Side-chain changes in a nanobody modelled against ribosomal protein L7ae

Target, 50S ribosomal protein L7ae from Bacillota: MNKEVQLLQLAIKAGKTVSGDRLIPAIQSQTVCLVLMNRTCGNNRKKKLRNKCAFYQIPLIEWDASLFDQISWKVINAYGITDDSFAQAFMKERTGDVDGI

Starting nanobody (VHH): QVQLQESGGGLVAAGGSLRLSCAASGNIFSIQTMGWYRQAPGKERELVASIFDDGGTDYADSVKGRFTISRDNAKNTVYLAMASLKPEDTAVYYCAASPLGTLALGPPRPNFGYYWGQGTQVTVSS

Predicted complex (target, then binder):
């Protein structure tokens, strides 16, 4: 199983995510440490999330739709991770090689 | 490892144009976003323009309408076309790449995982 999928499943079970209409307000209030965005969401949604994450300096990771399909029966186009420990684990999986060398 | 090489800087009169290039090599499949930062003497490095994996773009307010970022996927090269240049555009321009889906506005953040080029000087004379 993909490590990032397992991490998101654990964060959801722990109540450490935000999605839907609450996501943008949570980004603006700096309660989100990392955003996971579905590559297939609409262009306006992507632009808004990218702009907010850039402005509030919150890391954003784009996922293929196939990874989101493993998370939920509901179609959810983005999750915000609200716990720093989970966010750091995601960042290590994605950016560990960049910062290391 | 990703290596970035900039070119195209130089001296230009105010109102003039330049085109910067950034060629990427190495493990480029891990990269979701590329862009340009600039740093004037005594100032923080700041985001100029971003180009995303799907071809979308974004710009700092100070350069909107004057600069255009683009990409040639066949050459793994990102360009910054700069027009209507002003003395305040004088800076070292750095190509940046990240495995993340956006770049930090303003100064770069260490946790975004940047690869950097060596920089290319742009000087705009009045």
């Amino acid at each position: 199983m993909n490590k990032e999928v397992q991490l998101l499943q654990l964060a959801i079970k722990a109540g450490k995510t935000v999605s839907g209409d609450r996501l943008i307000p949570a980004i603006q209030s700096q309660t989100v440490c990392l955003v996971l965005m579905n590559r297939t969401c609409g262009n306006n949604r992507k632009k808004k999330l990218r702009n907010k994450c850039a402005f509030y300096q919150i890391p954003l990771i784009e996922w293929d739709a196939s990874l989101f399909d493993q998370i939920s029966w509901k179609v959810i186009n983005a999750y915000g991770i609200t716990d720093d420990s989970f966010a750091q684990a995601f960042m290590k999986e994605r950016t560990g090689d960049v910062d290391g060398i | 490892q990703v290596q970035l090489q900039e070119s195209g800087g130089g001296l230009v009169a105010a109102g003039g144009s330049l085109r910067l290039s950034c060629a990427a090599s190495g493990n480029i499949f891990s990269i979701q976003t590329m862009g340009w930062y600039r740093q004037a003497p005594g100032k923080e490095r700041e985001l100029v323009a971003s180009i995303f994996d799907d071809g979308g773009t974004d710009y700092a307010d100070s350069v909107k309408g004057r600069f255009t970022i683009s990409r040639d996927n066949a050459k793994n090269t990102v360009y910054l076309a700069m027009a209507s240049l002003k003395p305040e555009d004088t800076a070292v321009y750095y190509c940046a790449a990240s495995p993340l889906g956006t770049l930090a506005l303003g100064p770069p953040r260490p946790n975004f995982g940047y690869y950097w080029g060596q920089g290319t000087q742009v000087t705009v004379s009045s």

The site on the target comprises a helical face running from Lys46 to Phe55, the loop and strand from Gln57 to Glu62, a hydrophobic surface around Met91 and Thr95, and the loop residues Arg39 and Val98. The nanobody meets it mainly through CDR3, with support from CDR1 and CDR2. Numbering is sequential along each chain and follows no antibody scheme. All structures and binding effects described here are computed, and none is an experimental measurement. Each design is made from, and compared with, the baseline, meaning the best design up to that point.

Design 1, L100E, is predicted to be severely damaging. The binder's Leu100, in CDR3, lies against target Pro59, Ile61, Met91 and Thr95, whereas glutamate keeps only the Pro59 contact. A carboxylate is costly to remove from water, and this largely nonpolar patch probably offers it little in return.

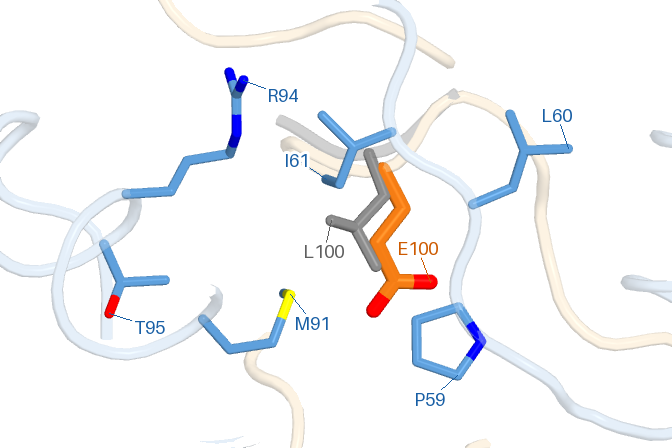
L100E near target Pro59, Ile61, Met91 and Thr95, with the old side chain gray, the new one orange and target residues blue. These views use one predicted model apiece and draw its polar contacts as dashes; the text counts only contacts that most of the models share.

With Y114F, design 2, predicted affinity falls. The binder's Tyr114, in CDR3, only grazes target Val98 and Asp99, and phenylalanine grazes Asp99 alone. Binder Pro99 and Leu100 also lose some packing, but the contacts do not show why removing a peripheral hydroxyl should do this.

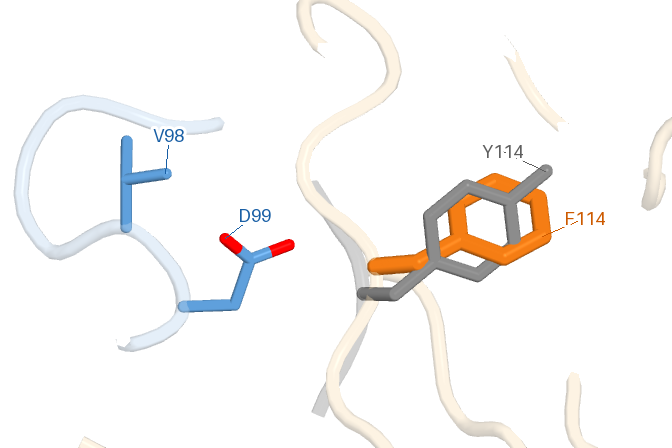
Y114F beside target Val98 and Asp99.

Design 3, F112I, is expected to reduce affinity. The ring of the binder's Phe112, in CDR3, covers target Gln57, Ile58 and Pro59, while isoleucine scarcely reaches Pro59. The smaller, branched side chain seems unable to replace that broad surface.

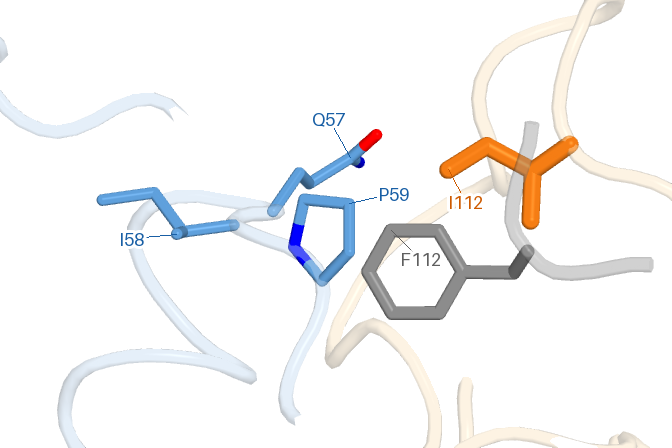
F112I with target Gln57, Ile58 and Pro59.

Design 4 carries G101D and is predicted to bind more weakly. The binder's Gly101, in CDR3, makes a backbone hydrogen bond with Leu60 of the target strand. Aspartate keeps it and adds a salt bridge to target Arg50, but sits near the like charge of target Glu62, and binder Leu100 loses target Ile61 and Thr95. Repulsion and crowding plausibly outweigh the new ion pair.

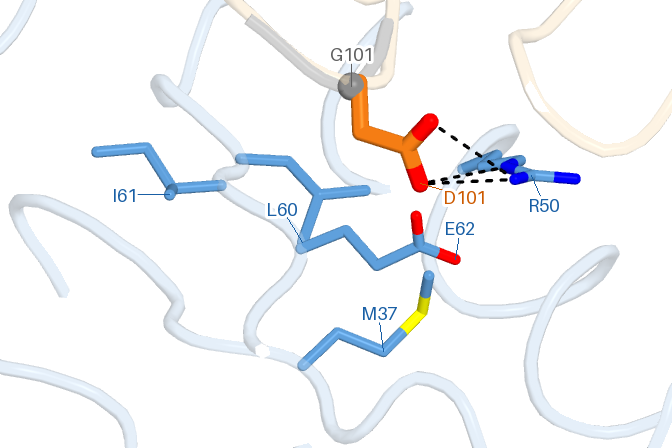
G101D among target Arg50, Leu60 and Glu62.

Design 5, Q32Y, is predicted to be tolerated, with essentially no change in affinity. The binder's Gln32, in CDR1, rests on target Glu62 and hydrogen-bonds to its backbone, whereas tyrosine finds no lasting partner. Either that bond contributes little, or a new salt bridge from binder Asp53 to target Arg50 compensates. The baseline is unchanged.

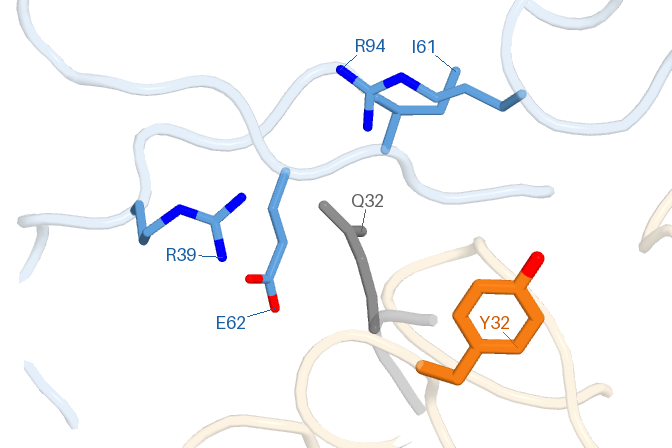
Q32Y near target Arg39, Glu62 and Arg94.

Predicted affinity falls in design 6, P110F. The binder's Pro110 hardly meets target Asp99, and phenylalanine makes no persistent contact. Binder Leu105 and Arg109 both lose hydrogen bonds to target Gln57, suggesting that the rigid proline helps to shape CDR3.

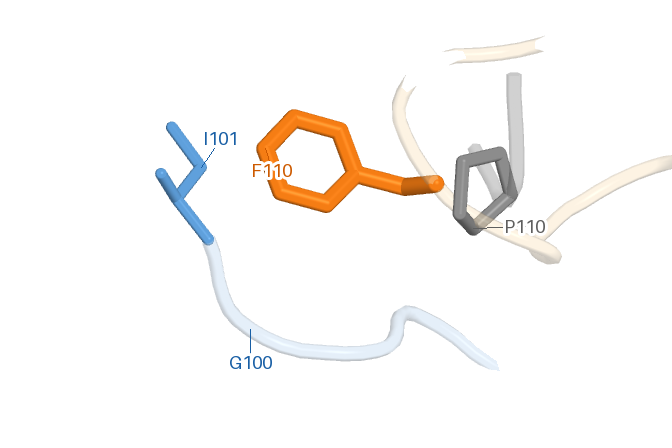
P110F with target Gly100 and Ile101.

Design 7, F52G/L100E/G101L/L105F, is predicted to bind far more weakly, and no reliable complex emerges. In the baseline, these binder positions respectively contact target Arg50, the Met91 patch, the Leu60 backbone, and Ala54 and Phe55. L100E is very costly alone and may suffice to explain the result, but the other changes cannot be judged.

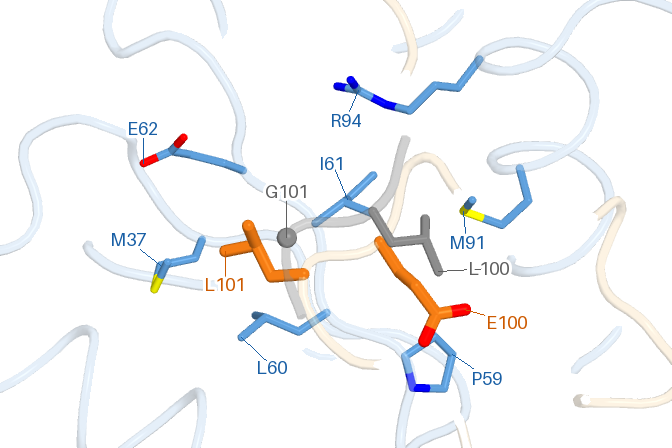
L100E and G101L with target Pro59 to Glu62 and Met91.

T102W, design 8, is expected to reduce affinity. The binder's Thr102, in CDR3, sits loosely between the target's helix and strand. Tryptophan spreads over target Cys53, Ala54 and Gln57 to Leu60 and hydrogen-bonds to the Ile58 backbone, but binder Leu100 loses target Ile61 and Thr95. The bulky ring may gain its contacts by displacing more valuable ones.

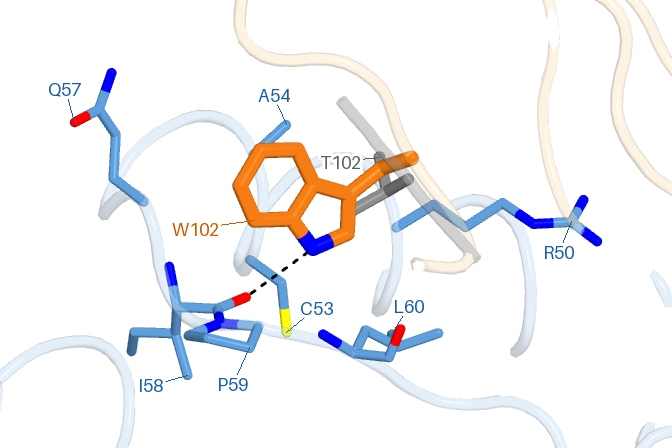
T102W among target Cys53, Ala54, Ile58 and Leu60.

Design 9, D54Y/D58Q/L103M/L105Y, is predicted to be strongly damaging. The binder's Asp54, in CDR2, forms salt bridges with target Lys46 and Arg50, and tyrosine abandons both for Arg39 and Glu62. Binder Gln58 and Tyr105 add hydrogen bonds to the target's Arg50 backbone and Asn51, respectively, while Met103 stays marginal. The lost salt bridges are a likely cause, although no design tests this separately.

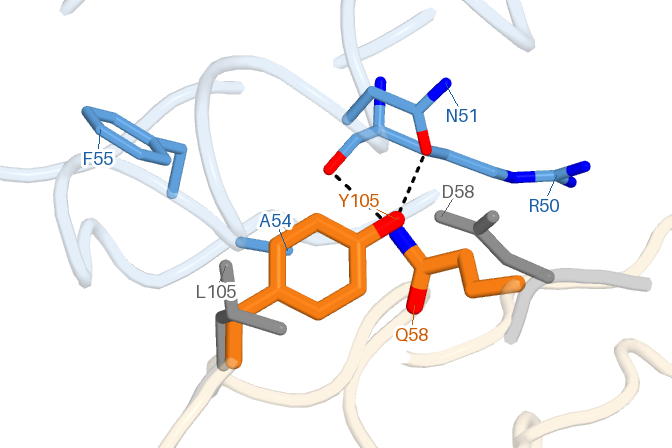
L105Y and D58Q along target Arg50, Asn51, Ala54 and Phe55.

In design 10, G101E, predicted affinity falls sharply. Like aspartate, glutamate retains the bond to target Leu60 and pairs with Arg50 while approaching Glu62, and binder Leu100 again loses target Thr95. The longer acid fares worse, consistent with a cramped position best left without a side chain.

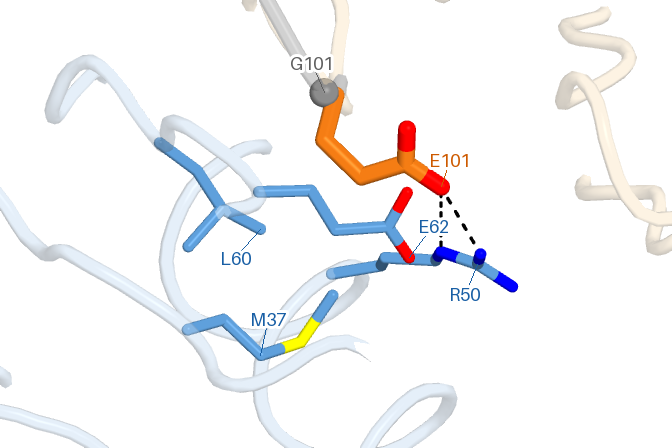
G101E among target Arg50, Leu60 and Glu62.

Design 11, F52W/D58I/L103I/F112V, is predicted to bind more weakly. Binder Trp52 stays on target Arg50 and gains a hydrogen bond to Glu62, and the two isoleucines remain peripheral. Binder Val112 gives up the ring's contacts with target Gln57 to Pro59. This echoes F112I, though the loss cannot be assigned to one change.

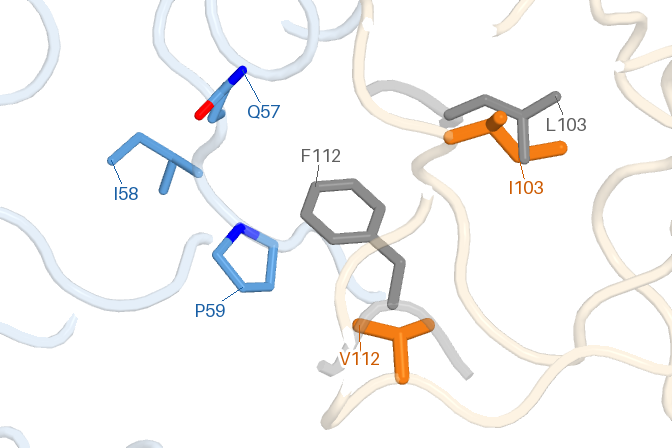
F112V and L103I with target Gln57, Ile58 and Pro59.

Design 12, Q32K/F52Y/L105T/F112L, leaves predicted affinity about level and is not carried forward. In the binder, Tyr52 preserves the contact with target Arg50, Thr105 holds target Ala54 but not Phe55, and Leu112 retains only target Pro59. Binder Lys32 faces the like charge of target Arg39. A new salt bridge from binder Asp58 to target Lys47 may offset these drawbacks.

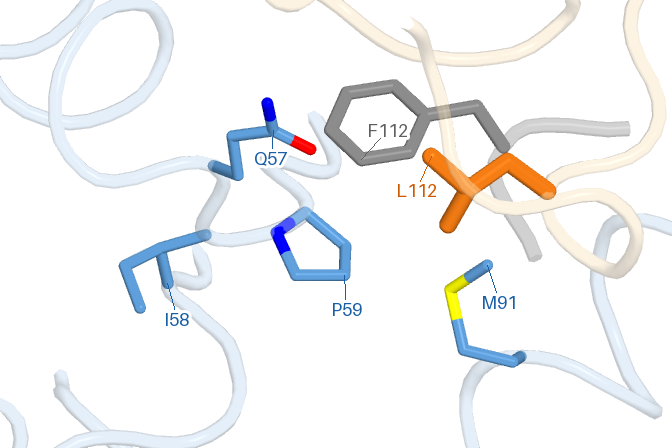
F112L with target Gln57, Ile58, Pro59 and Met91.

Design 13, F52E/T102Q/P110T/N111W, is expected to reduce affinity greatly and yields no dependable binding geometry. It removes the binder's aromatic contact with target Arg50 and the proline at 110, and enlarges the lightly engaged binder residues 102 and 111. Without a credible complex, the cause remains unresolved.

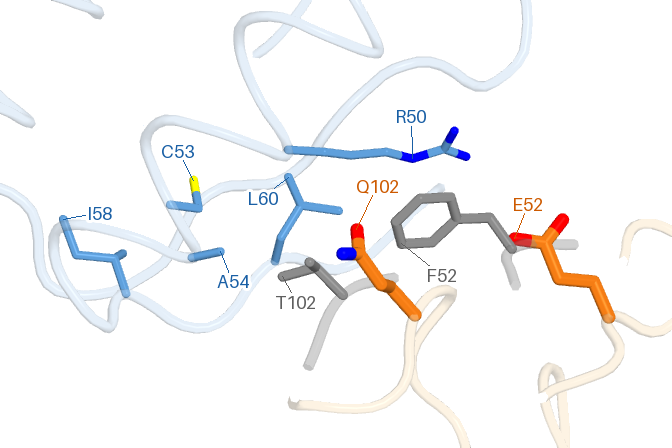
T102Q and F52E with target Arg50, Cys53, Ala54 and Leu60.

Design 14, D58A, is expected to enhance affinity and becomes the baseline. Aspartate and alanine at this CDR2 position of the binder both merely brush target Asn51. Binder Ala104 gains contact with target Gln57, but it does so in several weaker designs too, so the contacts do not explain the improvement.

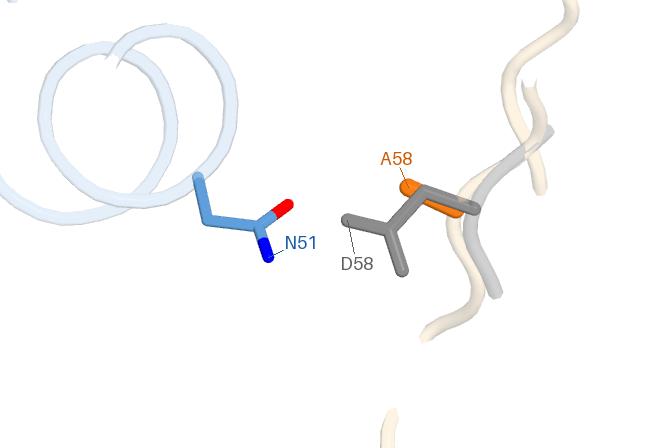
D58A beside target Asn51.

Design 15, F52Y/T102V/L105R/G106R, is predicted to bind more tightly, and all four changes join D58A in the baseline. Binder Tyr52 remains on target Arg50. Binder Thr102, which in the D58A model touches target Cys53 and hydrogen-bonds to the Arg50 backbone, gives way to a valine nestled against Arg50, Ala54 and Leu60. Binder Arg105 keeps the leucine's contacts and adds a hydrogen bond to the target's Phe55 backbone, while the backbone of binder Arg106 takes over from Pro107 in bonding to target Gln57. Compact nonpolar packing and the long reach of arginine may both help, but no change is isolated.

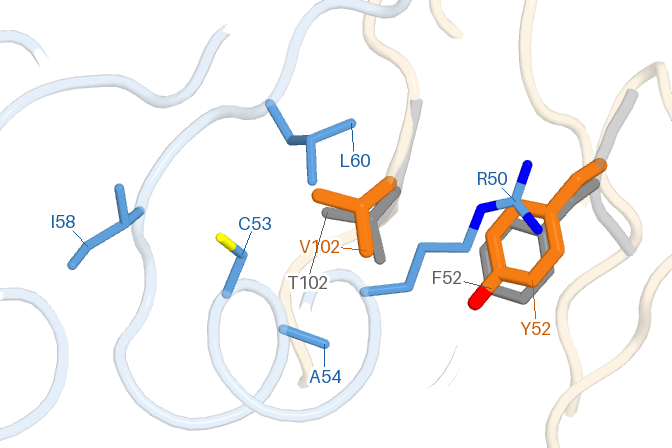
T102V and F52Y with target Arg50, Ala54 and Leu60.

D53Y, design 16, is predicted to be tolerated without benefit, so the baseline stands. The binder's Asp53, in CDR2, forms a salt bridge with target Arg39, and tyrosine lies against the same residue. Aromatic rings pair well with arginine, which may make this an even exchange.

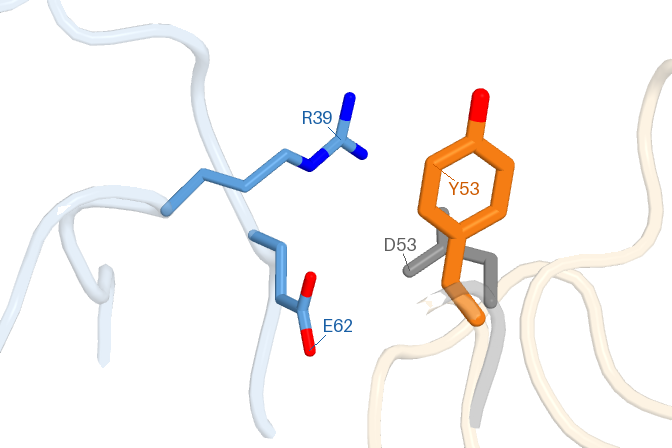
D53Y with target Arg39 and Glu62.

Predicted affinity falls steeply in design 17, Q32K/R105T/R106N/F112L, and the nanobody shifts on the target. Binder Thr105 and Asn106 lose the hydrogen bonds to target Ala54, Phe55 and Gln57, and Lys32 lies near the positive target residues Arg39 and Arg94. Binder Leu112 lacks the ring's contacts, which in this baseline are with target Val98 to Gly100. Lys32, Thr105 and Leu112 are tolerated together in design 12, so their effect may depend on the surrounding loop.

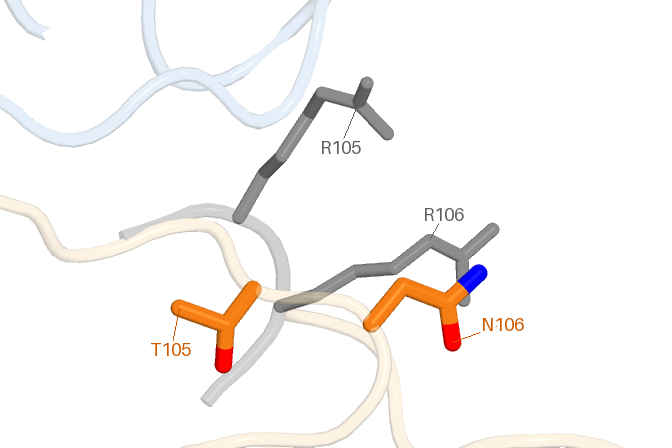
R105T and R106N, with the old binder laid onto the new pose and no target residue close enough to be drawn.

Design 18, Q32E, is predicted to be advantageous and becomes the baseline. The binder's glutamate exchanges a hydrogen bond to the target's Glu62 backbone for a salt bridge with Arg39, and binder Leu100 regains target Thr95. The ion pair apparently outweighs the nearby negative charge of Glu62, an attraction that neither tyrosine nor lysine can supply in this way.

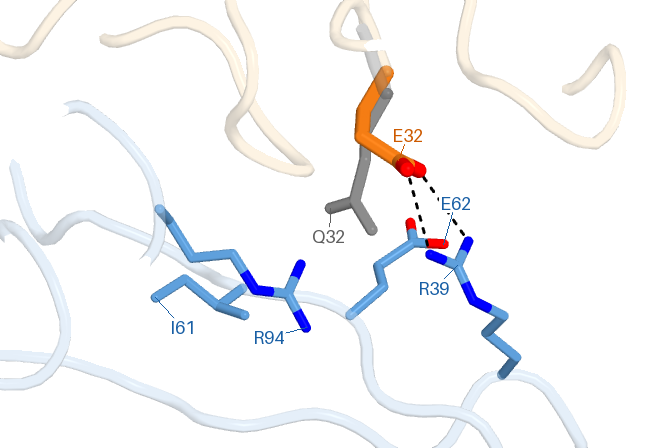
Q32E with target Arg39, Glu62 and Arg94.

Design 18 is the best overall. It carries Q32E/F52Y/D58A/T102V/L105R/G106R, has a confidently modelled interface, and is predicted to bind far more tightly than the starting nanobody.

Final nanobody: QVQLQESGGGLVAAGGSLRLSCAASGNIFSIETMGWYRQAPGKERELVASIYDDGGTAYADSVKGRFTISRDNAKNTVYLAMASLKPEDTAVYYCAASPLGVLARRPPRPNFGYYWGQGTQVTVSS

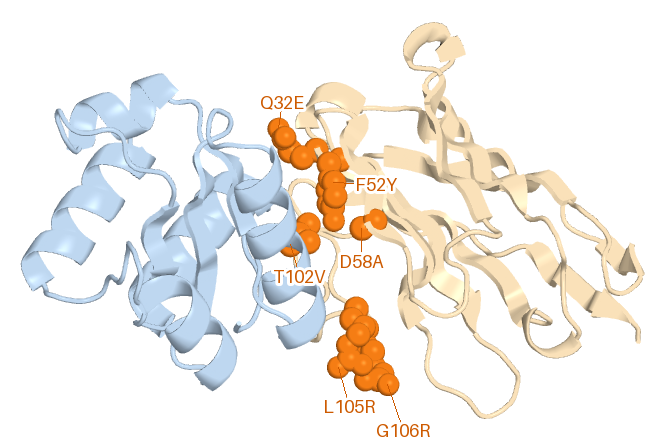
The final complex, with the target pale blue, the binder pale orange and side chains that differ from the start as orange spheres.

For this target, the predictions favor a CDR3 with hydrophobic Leu100 on the target's Pro59, Met91 and Thr95 patch, Gly101 bonded to the target's Leu60 backbone, and a phenylalanine ring at 112. They also favor retaining binder Pro110 and Tyr114 and using alanine at 58, for less evident reasons. Toward the target's basic residues, they favor binder Glu32 facing Arg39 and Asp54 facing Lys46 and Arg50, with either aspartate or tyrosine at 53. An aromatic residue at binder position 52, a compact valine at 102, and arginines at 105 and 106 beside the target's Ala54 to Gln57 segment are supported as a group. The changes to avoid are acids at binder positions 100 and 101, tryptophan at 102 and small branched residues at 112, and more generally new contacts that come at the expense of the hydrophobic patch.